Client: What surface of the target does this binder cover?

Consultant: A largely hydrophobic helix face on a bacterial PemK-like protein, along with neighbouring strands and a charged rim. The binder is a helical minibinder of 65 residues.

Client: Here is the target: MRKYEAGTVVEVVFPFEEENASKRRPALVLSDDGGATLIVTKITSRNKGRRWDVCIKRDQFNGLSVDSFVQVDRVIKLSRDKVCDLIPRGSVGPLQLAVIMEKIREFKELSADKTGKSG

And the starting binder: DDEDDILFDIFYYILRRLLRERGYYGRDNERELRDFFRSIAKRFGFSDRFQRRYWRRFMRRLRAA

Predicted complex (target, then binder):
């Protein structure tokens, strides 16, 4: 079974109907244990200045067609059959992964504060 | 928890990449690998609890690669 490493850029069919559920979009693989689902986050080309967006400049390795933004606050569990192609578009480098990881940690800490009502 | 597992998956990939760049091919010296793991984890702000939880998983995954 094909297993994508963290940082792999894949093309996916987005699972919800907010814009158009059939549209293909790039997504960043955060975790893949080889099972039926993988953990991804959405990549968008729109710069909305969101606190939780991490800019990724396109390059020859990541397969992005334009400079884009990883939305670290929109982590989803995705069925593997929603990945459009076996061969991924590319991957991001370790420096960019470190930036993304730091933002995920920051978001997690702030989200735990907001949802820690029981404690 | 699930979110820490995601962070560890990203962290593992970064560590493996750094090990290759430093020439740490086929590392079996557990003490050197632990010092490296802890040093980089501290640089990225990972807690002592995170480090204790994932150190063994790091070694297992590295040896299986």
């Amino acid at each position: 079974m094909r297993k994508y490493e963290a940082g792999t850029v894949v093309e996916v069919v987005f699972p919800f109907e907010e814009e158009n559920a059939s549209k293909r979009r790039p997504a960043l693989v955060l975790s893949d244990d080889g099972g039926a689902t993988l953990i991804v986050t959405k990549i968008t080309s729109r710069n909305k200045g969101r606190r939780w967006d991490v800019c990724i400049k396109r390059d020859q390795f990541n397969g992005l067609s334009v400079d884009s933004f990883v939305q670290v606050d929109r982590v989803i569990k995705l069925s593997r059959d929603k990945v459009c192609d076996l061969i991924p578009r590319g991957s991001v480098g370790p420096l960019q992964l470190a930036v993304i990881m730091e933002k995920i940690r920051e978001f997690k800490e702030l989200s735990a504060d907001k949802t820690g009502k029981s404690g | 928890d699930d979110e820490d597992d995601i962070l560890f998956d990203i962290f593992y990939y970064i560590l493996r990449r750094l090990l290759r760049e430093r020439g740490y091919y086929g590392r079996d010296n557990e003490r050197e690998l632990r010092d490296f793991f802890r040093s980089i984890a501290k640089r990225f702000g990972f807690s002592d609890r995170f480090q204790r939880r994932y150190w063994r998983r790091f070694m297992r995954r590295l040896r299986a690669a």

How do they meet?

Consultant: The binder's first helix lays Ile6, Leu7, Ile10 and Ile14 across that surface, while Phe44, Gly45 and Phe46, where its second helix ends in a loop, gather around target Met101 and Arg105. All structures and outcomes here are predictions, and real binding may differ.

Client: What does p.Ile10Arg + p.Gly45Ser + p.Phe46Met do in the first round?

Consultant: Computed binding goes down sharply, and no reliable pose emerges. Binder Ile10 lay against target Leu30, Leu97 and Met101, probably a poor place for a charge, though the loop mutations may also contribute.

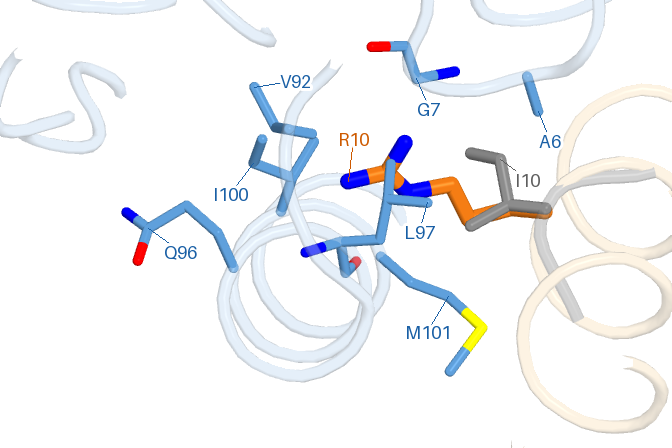
Binder p.Ile10Arg is overlaid on the parent pose, old side chain gray and new orange, with target residues including Leu97 and Met101 blue. Dashes in these pictures mark polar contacts in a single prediction; the description keeps to bonds found in a majority of the models.

Client: And p.Asp1Glu + p.Ile6Glu + p.Leu7Asn?

Consultant: Again computed binding goes far down, leaving the placement uncertain. Binder Ile6 covered target Leu30 and Ile39, and binder Leu7 met Ile104 and Arg105. Polar replacements presumably suit that greasy surface badly.

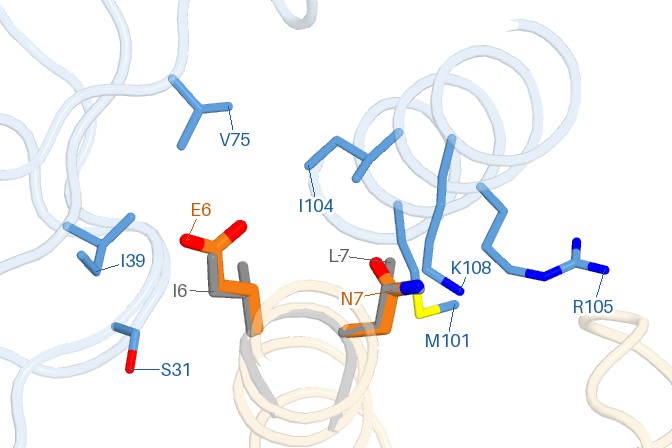
Binder p.Ile6Glu + p.Leu7Asn is overlaid on the parent pose beside target Ile39, Ile104 and Arg105.

Client: What about p.Gly45Arg alone?

Consultant: Computed binding goes down. The glycine's backbone hydrogen bond to target Arg105 gives way to a glancing contact. Glycine may permit a loop shape that other residues adopt less easily.

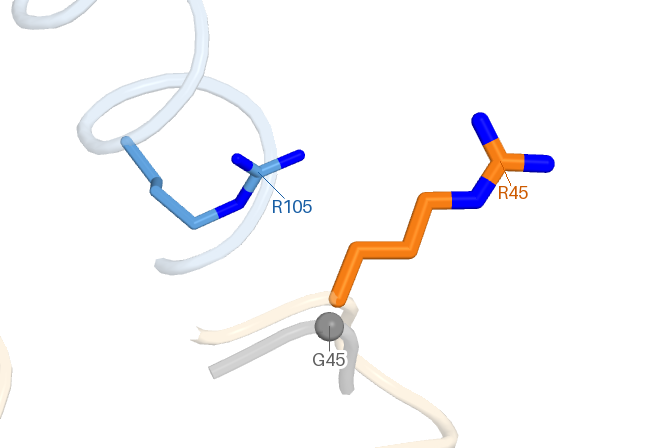
Binder p.Gly45Arg appears beside target Arg105.

Client: How does p.Leu7Pro + p.Ile10Val + p.Arg16Lys fare?

Consultant: Computed binding goes down steeply, with no dependable pose. Proline may disrupt the binder's first helix, and valine offers less bulk to target Leu30, Leu97 and Met101, but the effects cannot be separated.

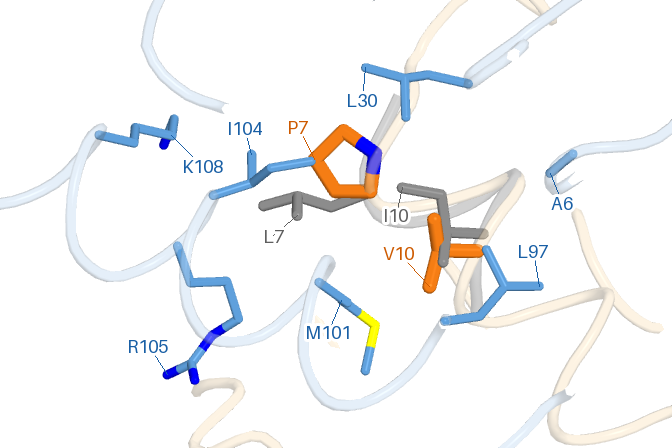
Binder p.Leu7Pro + p.Ile10Val is overlaid on the parent pose near target Leu30, Met101 and Ile104.

Client: And p.Asp2Glu + p.Ile10Met?

Consultant: Computed binding goes up, so this becomes the parent sequence, the one further mutations build on. Binder Glu2 forms a salt bridge with target Lys77, where aspartate had no steady partner. Binder Met10 keeps isoleucine's contacts and also reaches target Ile100 and Ile104. Either longer side chain could explain the gain.

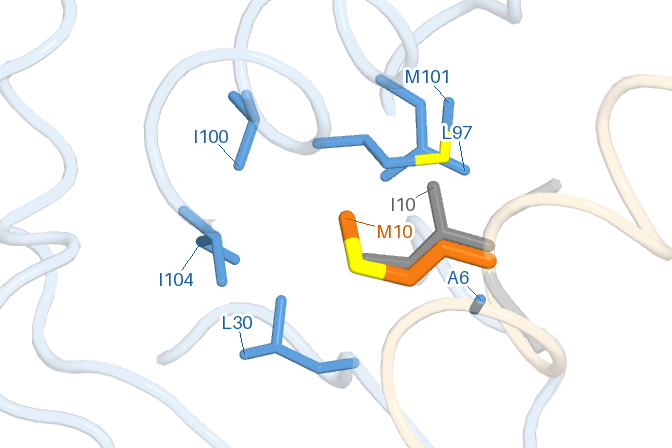
Binder p.Ile10Met sits among target Leu30, Leu97, Ile100, Met101 and Ile104.

Client: What happens with p.Gly45Trp?

Consultant: It sends computed binding far down. The glycine only grazes target Arg105 in this parent, yet tryptophan leaves no trustworthy pose, suggesting the loop cannot accommodate its bulk.

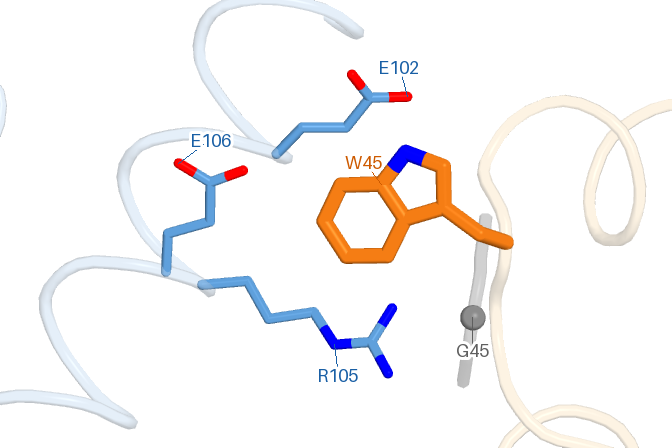
Binder p.Gly45Trp appears with target Glu102, Arg105 and Glu106.

Client: And p.Glu2Tyr + p.Gly45Gln?

Consultant: Computed binding goes down. Binder Tyr2 gives up the bridge to target Lys77 and merely brushes Ile39. Binder Gln45 makes a backbone hydrogen bond to target Arg105, so the lost charge pair is a plausible cause, though not an isolated one.

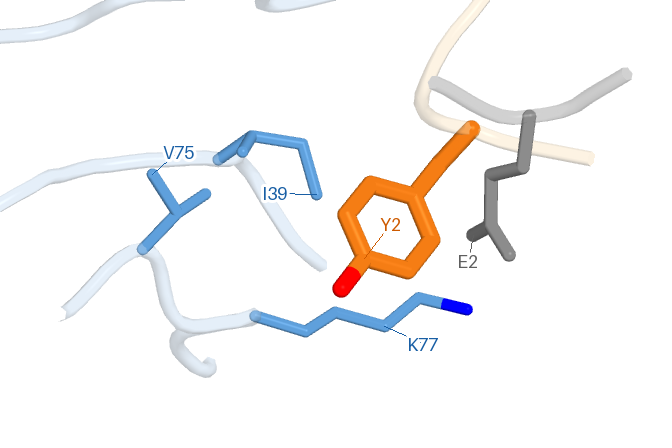
Binder p.Glu2Tyr appears near target Ile39, Val75 and Lys77.

Client: What does the round with p.Arg17Ser show?

Consultant: Computed binding goes up, and Ser17 joins the parent sequence. Both side chains rest on target Pro94 from the first helix, while binder Asp1 and Asp4 lose salt bridges to target Lys108. The contacts do not explain the gain.

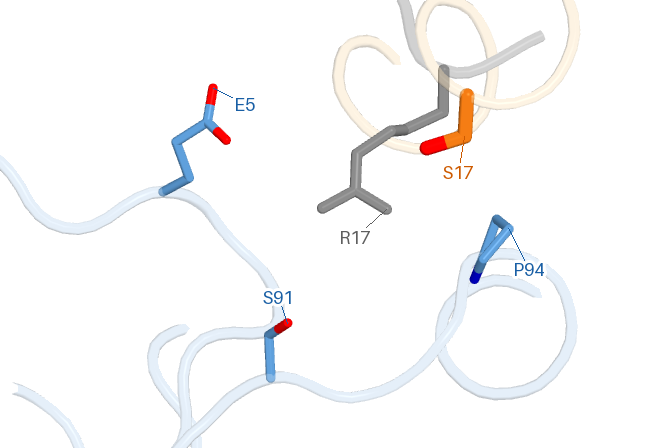
Binder p.Arg17Ser is shown with target Glu5, Ser91 and Pro94.

Client: And p.Asp9Asn?

Consultant: That takes computed binding down. Asparagine touches and hydrogen-bonds to target Ser31 just as aspartate did, so the negative charge itself may matter at this first-helix position.

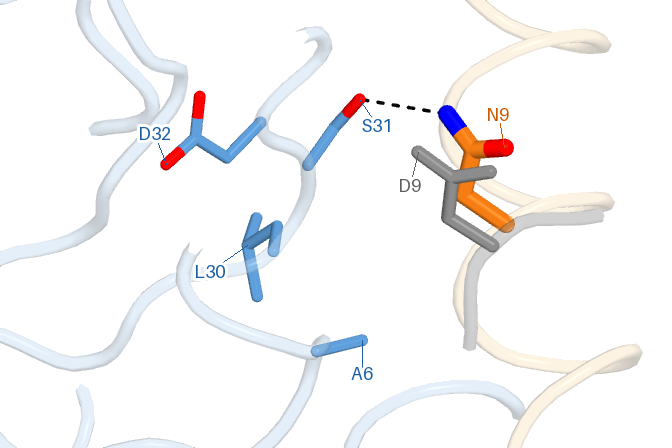
Binder p.Asp9Asn lies beside target Leu30, Ser31 and Asp32.

Client: How about p.Ile40Met?

Consultant: Computed binding holds about level, and the parent sequence stays. Neither side chain at this second-helix position makes lasting contact with the target.

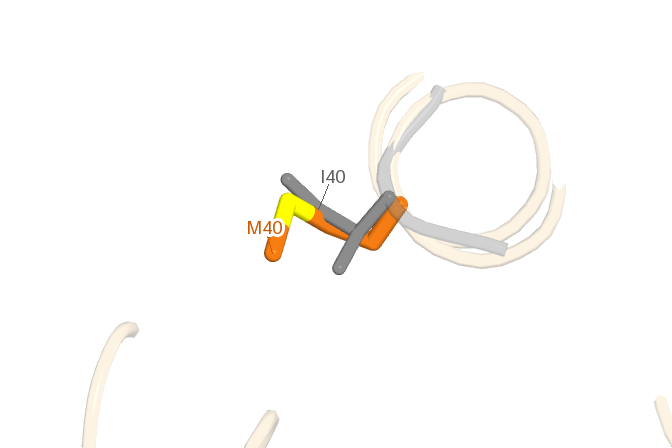
Binder p.Ile40Met is shown with no target residue close enough to draw.

Client: And p.Phe46Tyr?

Consultant: Computed binding goes down a long way. The ring still lies against target Met101 and Arg105, but binder Gly45 loses the backbone hydrogen bond it makes to Arg105 in this parent. Accommodating the polar hydroxyl may shift the loop.

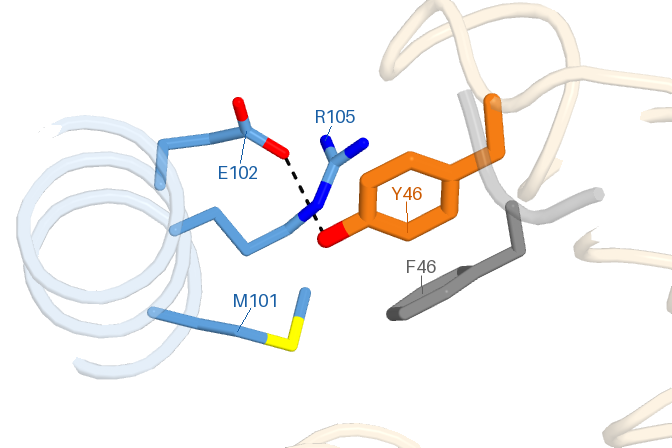
Binder p.Phe46Tyr appears with target Met101, Glu102 and Arg105.

Client: What comes of p.Ile14Thr + p.Phe46Met?

Consultant: Computed binding goes down heavily, and the binder has no convincing placement. Its Ile14 covered target Leu97, Ala98 and Met101. Threonine is smaller and more polar, and methionine lacks Phe46's ring, so both could erode the hydrophobic centre.

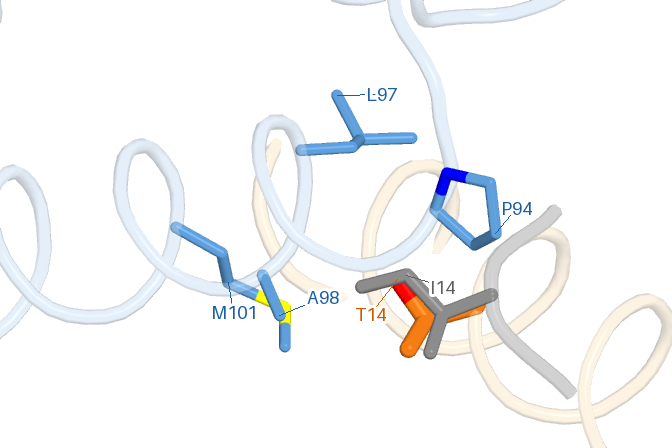
Binder p.Ile14Thr is shown with target Pro94, Leu97, Ala98 and Met101.

Client: And p.Arg16Lys by itself?

Consultant: Computed binding is essentially unchanged. Lysine preserves the salt bridge to target Glu5, so either positive side chain seems to serve. The parent sequence keeps arginine.

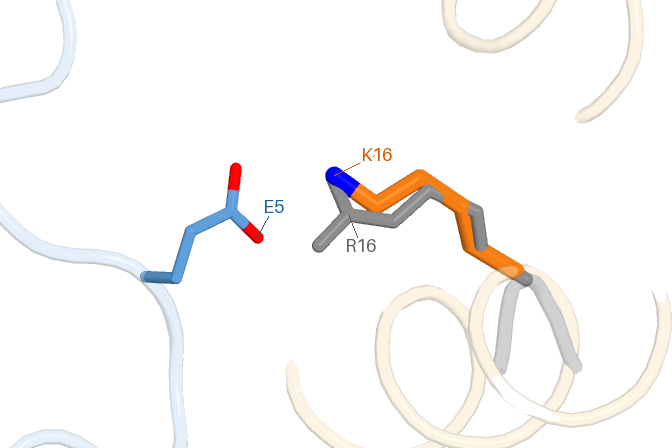
Binder p.Arg16Lys appears beside target Glu5.

Client: What about p.Phe46Asp?

Consultant: Computed binding goes down sharply. Aspartate loses the ring's contacts with target Met101 and Arg105, and binder Gly45 again loses its hydrogen bond. Even beside an arginine, this position appears to need a nonpolar surface.

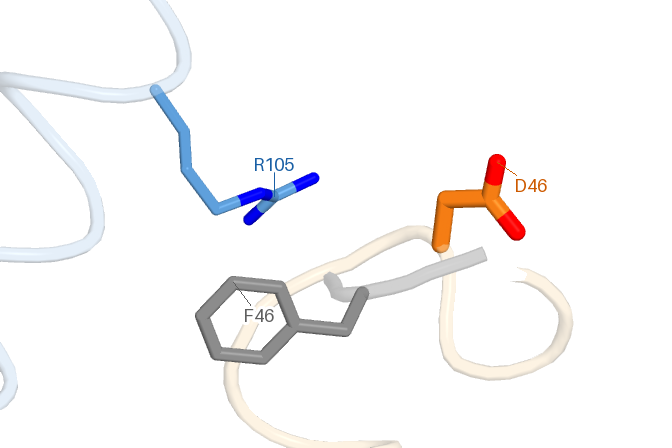
Binder p.Phe46Asp is shown near target Arg105, with the parent overlaid on the new pose.

Client: And p.Phe44Val?

Consultant: Here computed binding goes far down. Valine retains the contact with target Met101 and the backbone bond to Arg105, but no longer meets Ala98 or Glu102. It is probably too short to span the target helix.

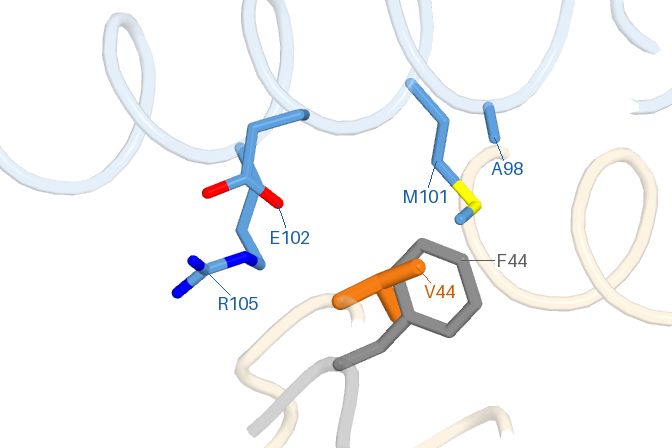
Binder p.Phe44Val appears with target Ala98, Met101, Glu102 and Arg105.

Client: How does p.Asp5Asn + p.Ser17Ala + p.Phe44Ile do?

Consultant: Computed binding goes down greatly. Binder position 5 has no steady target contact, and Ala17 still touches target Pro94. Binder Ile44 reaches target Ala98 and Met101 but misses Glu102, as valine did, making the lost ring the likeliest cause.

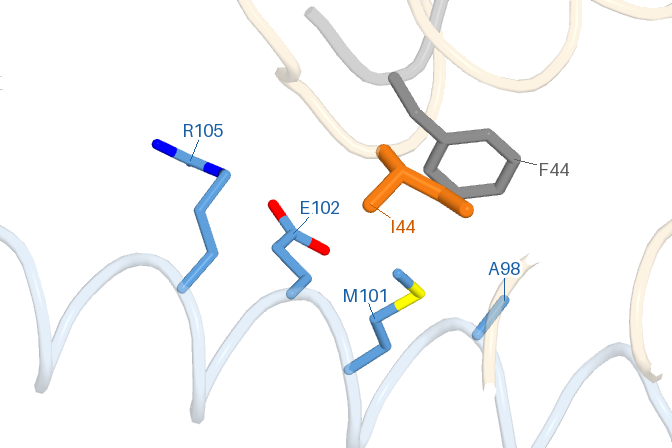
Binder p.Phe44Ile is shown beside target Ala98, Met101, Glu102 and Arg105.

Client: And p.Asp5Glu + p.Tyr13Ala + p.Phe44Tyr?

Consultant: Computed binding goes up, and all three enter the parent sequence. Binder Tyr44 keeps phenylalanine's contacts, and binder Glu5 has no steady partner. At binder position 13, alanine trades tyrosine's contact with target Leu97 and its hydrogen bond to the Val92 backbone for contact with target Ala6. Binder Met10 now also meets target Ala6 and Ile100, and binder Leu18 meets Pro94. Perhaps the smaller residue lets the helix settle closer, but no mutation is isolated.

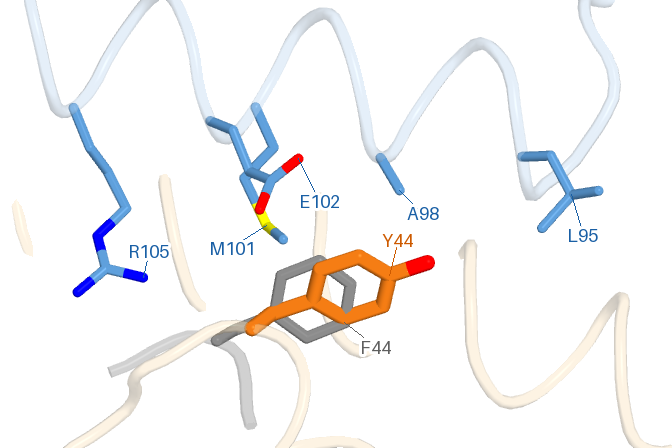
Binder p.Phe44Tyr appears with target Leu95, Ala98, Met101, Glu102 and Arg105.

Client: What about p.Ile6Val + p.Leu33Ile + p.Tyr44Phe?

Consultant: Computed binding stays about the same, so the parent sequence stands. Binder Val6 keeps target Ser31 and Ile39 and adds Leu30, binder position 33 remains off the interface, and either ring at 44 makes the same contacts. The hydroxyl seems dispensable.

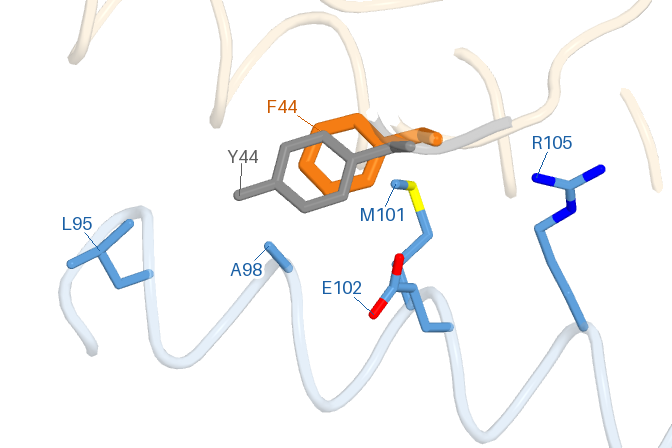
Binder p.Tyr44Phe is shown with target Ala98, Met101, Glu102 and Arg105.

Client: And p.Ala13Tyr + p.Asn29Ser + p.Lys42Arg?

Consultant: Computed binding goes down. Binder Tyr13 regains its bond to target Val92, but binder Met10 loses target Ile100. The other two positions make no steady target contact, which suggests, without proving, that a small residue at 13 is worth more than that hydrogen bond.

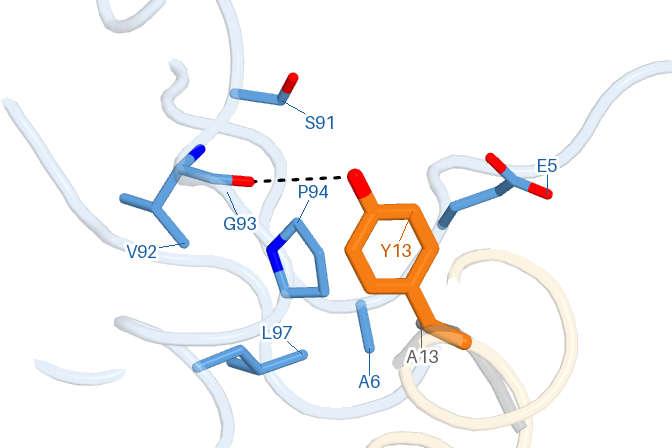
Binder p.Ala13Tyr appears near target Ala6, Val92 and Leu97.

Client: Which design comes out best overall?

Consultant: The one carrying p.Asp2Glu + p.Asp5Glu + p.Ile10Met + p.Tyr13Ala + p.Arg17Ser + p.Phe44Tyr, with a confidently predicted interface and computed binding far above the start. Its sequence is: DEEDEILFDMFYAILRSLLRERGYYGRDNERELRDFFRSIAKRYGFSDRFQRRYWRRFMRRLRAA

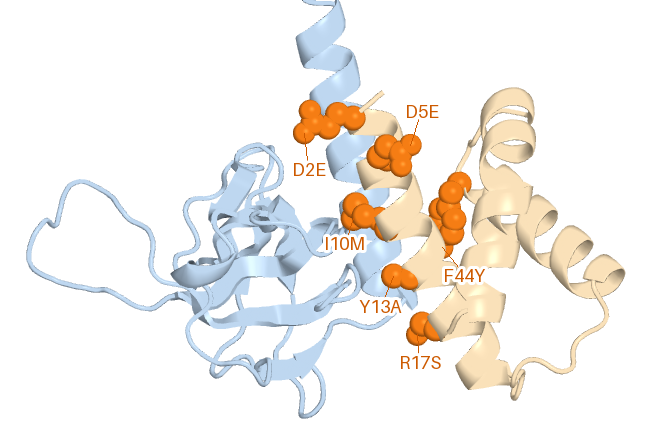
The whole complex shows the target in pale blue and the binder in pale orange, with side chains changed from the start as orange spheres.

Client: So what does this target want from a binder?

Consultant: The predictions favor hydrophobic cover for target Leu97, Ala98 and Met101. On the binder's first helix, that means a long nonpolar side chain such as Met10, flanked by Ile14, Leu7 and isoleucine or valine at 6. They favor serine over arginine at 17, and probably alanine at 13. Further along, they favor phenylalanine or tyrosine at 44, glycine at 45 and phenylalanine at 46, with backbone hydrogen bonds to target Arg105.

At the rim, the preferred design pairs binder Asp9 with target Ser31, a positive residue at binder 16 with target Glu5, and binder Glu2 with target Lys77. The predictions argue against branched aliphatic residues at 44, bulk at 45 and polar groups at 46. From combined mutations only, they also argue against proline or polar residues in the first helix's hydrophobic stripe.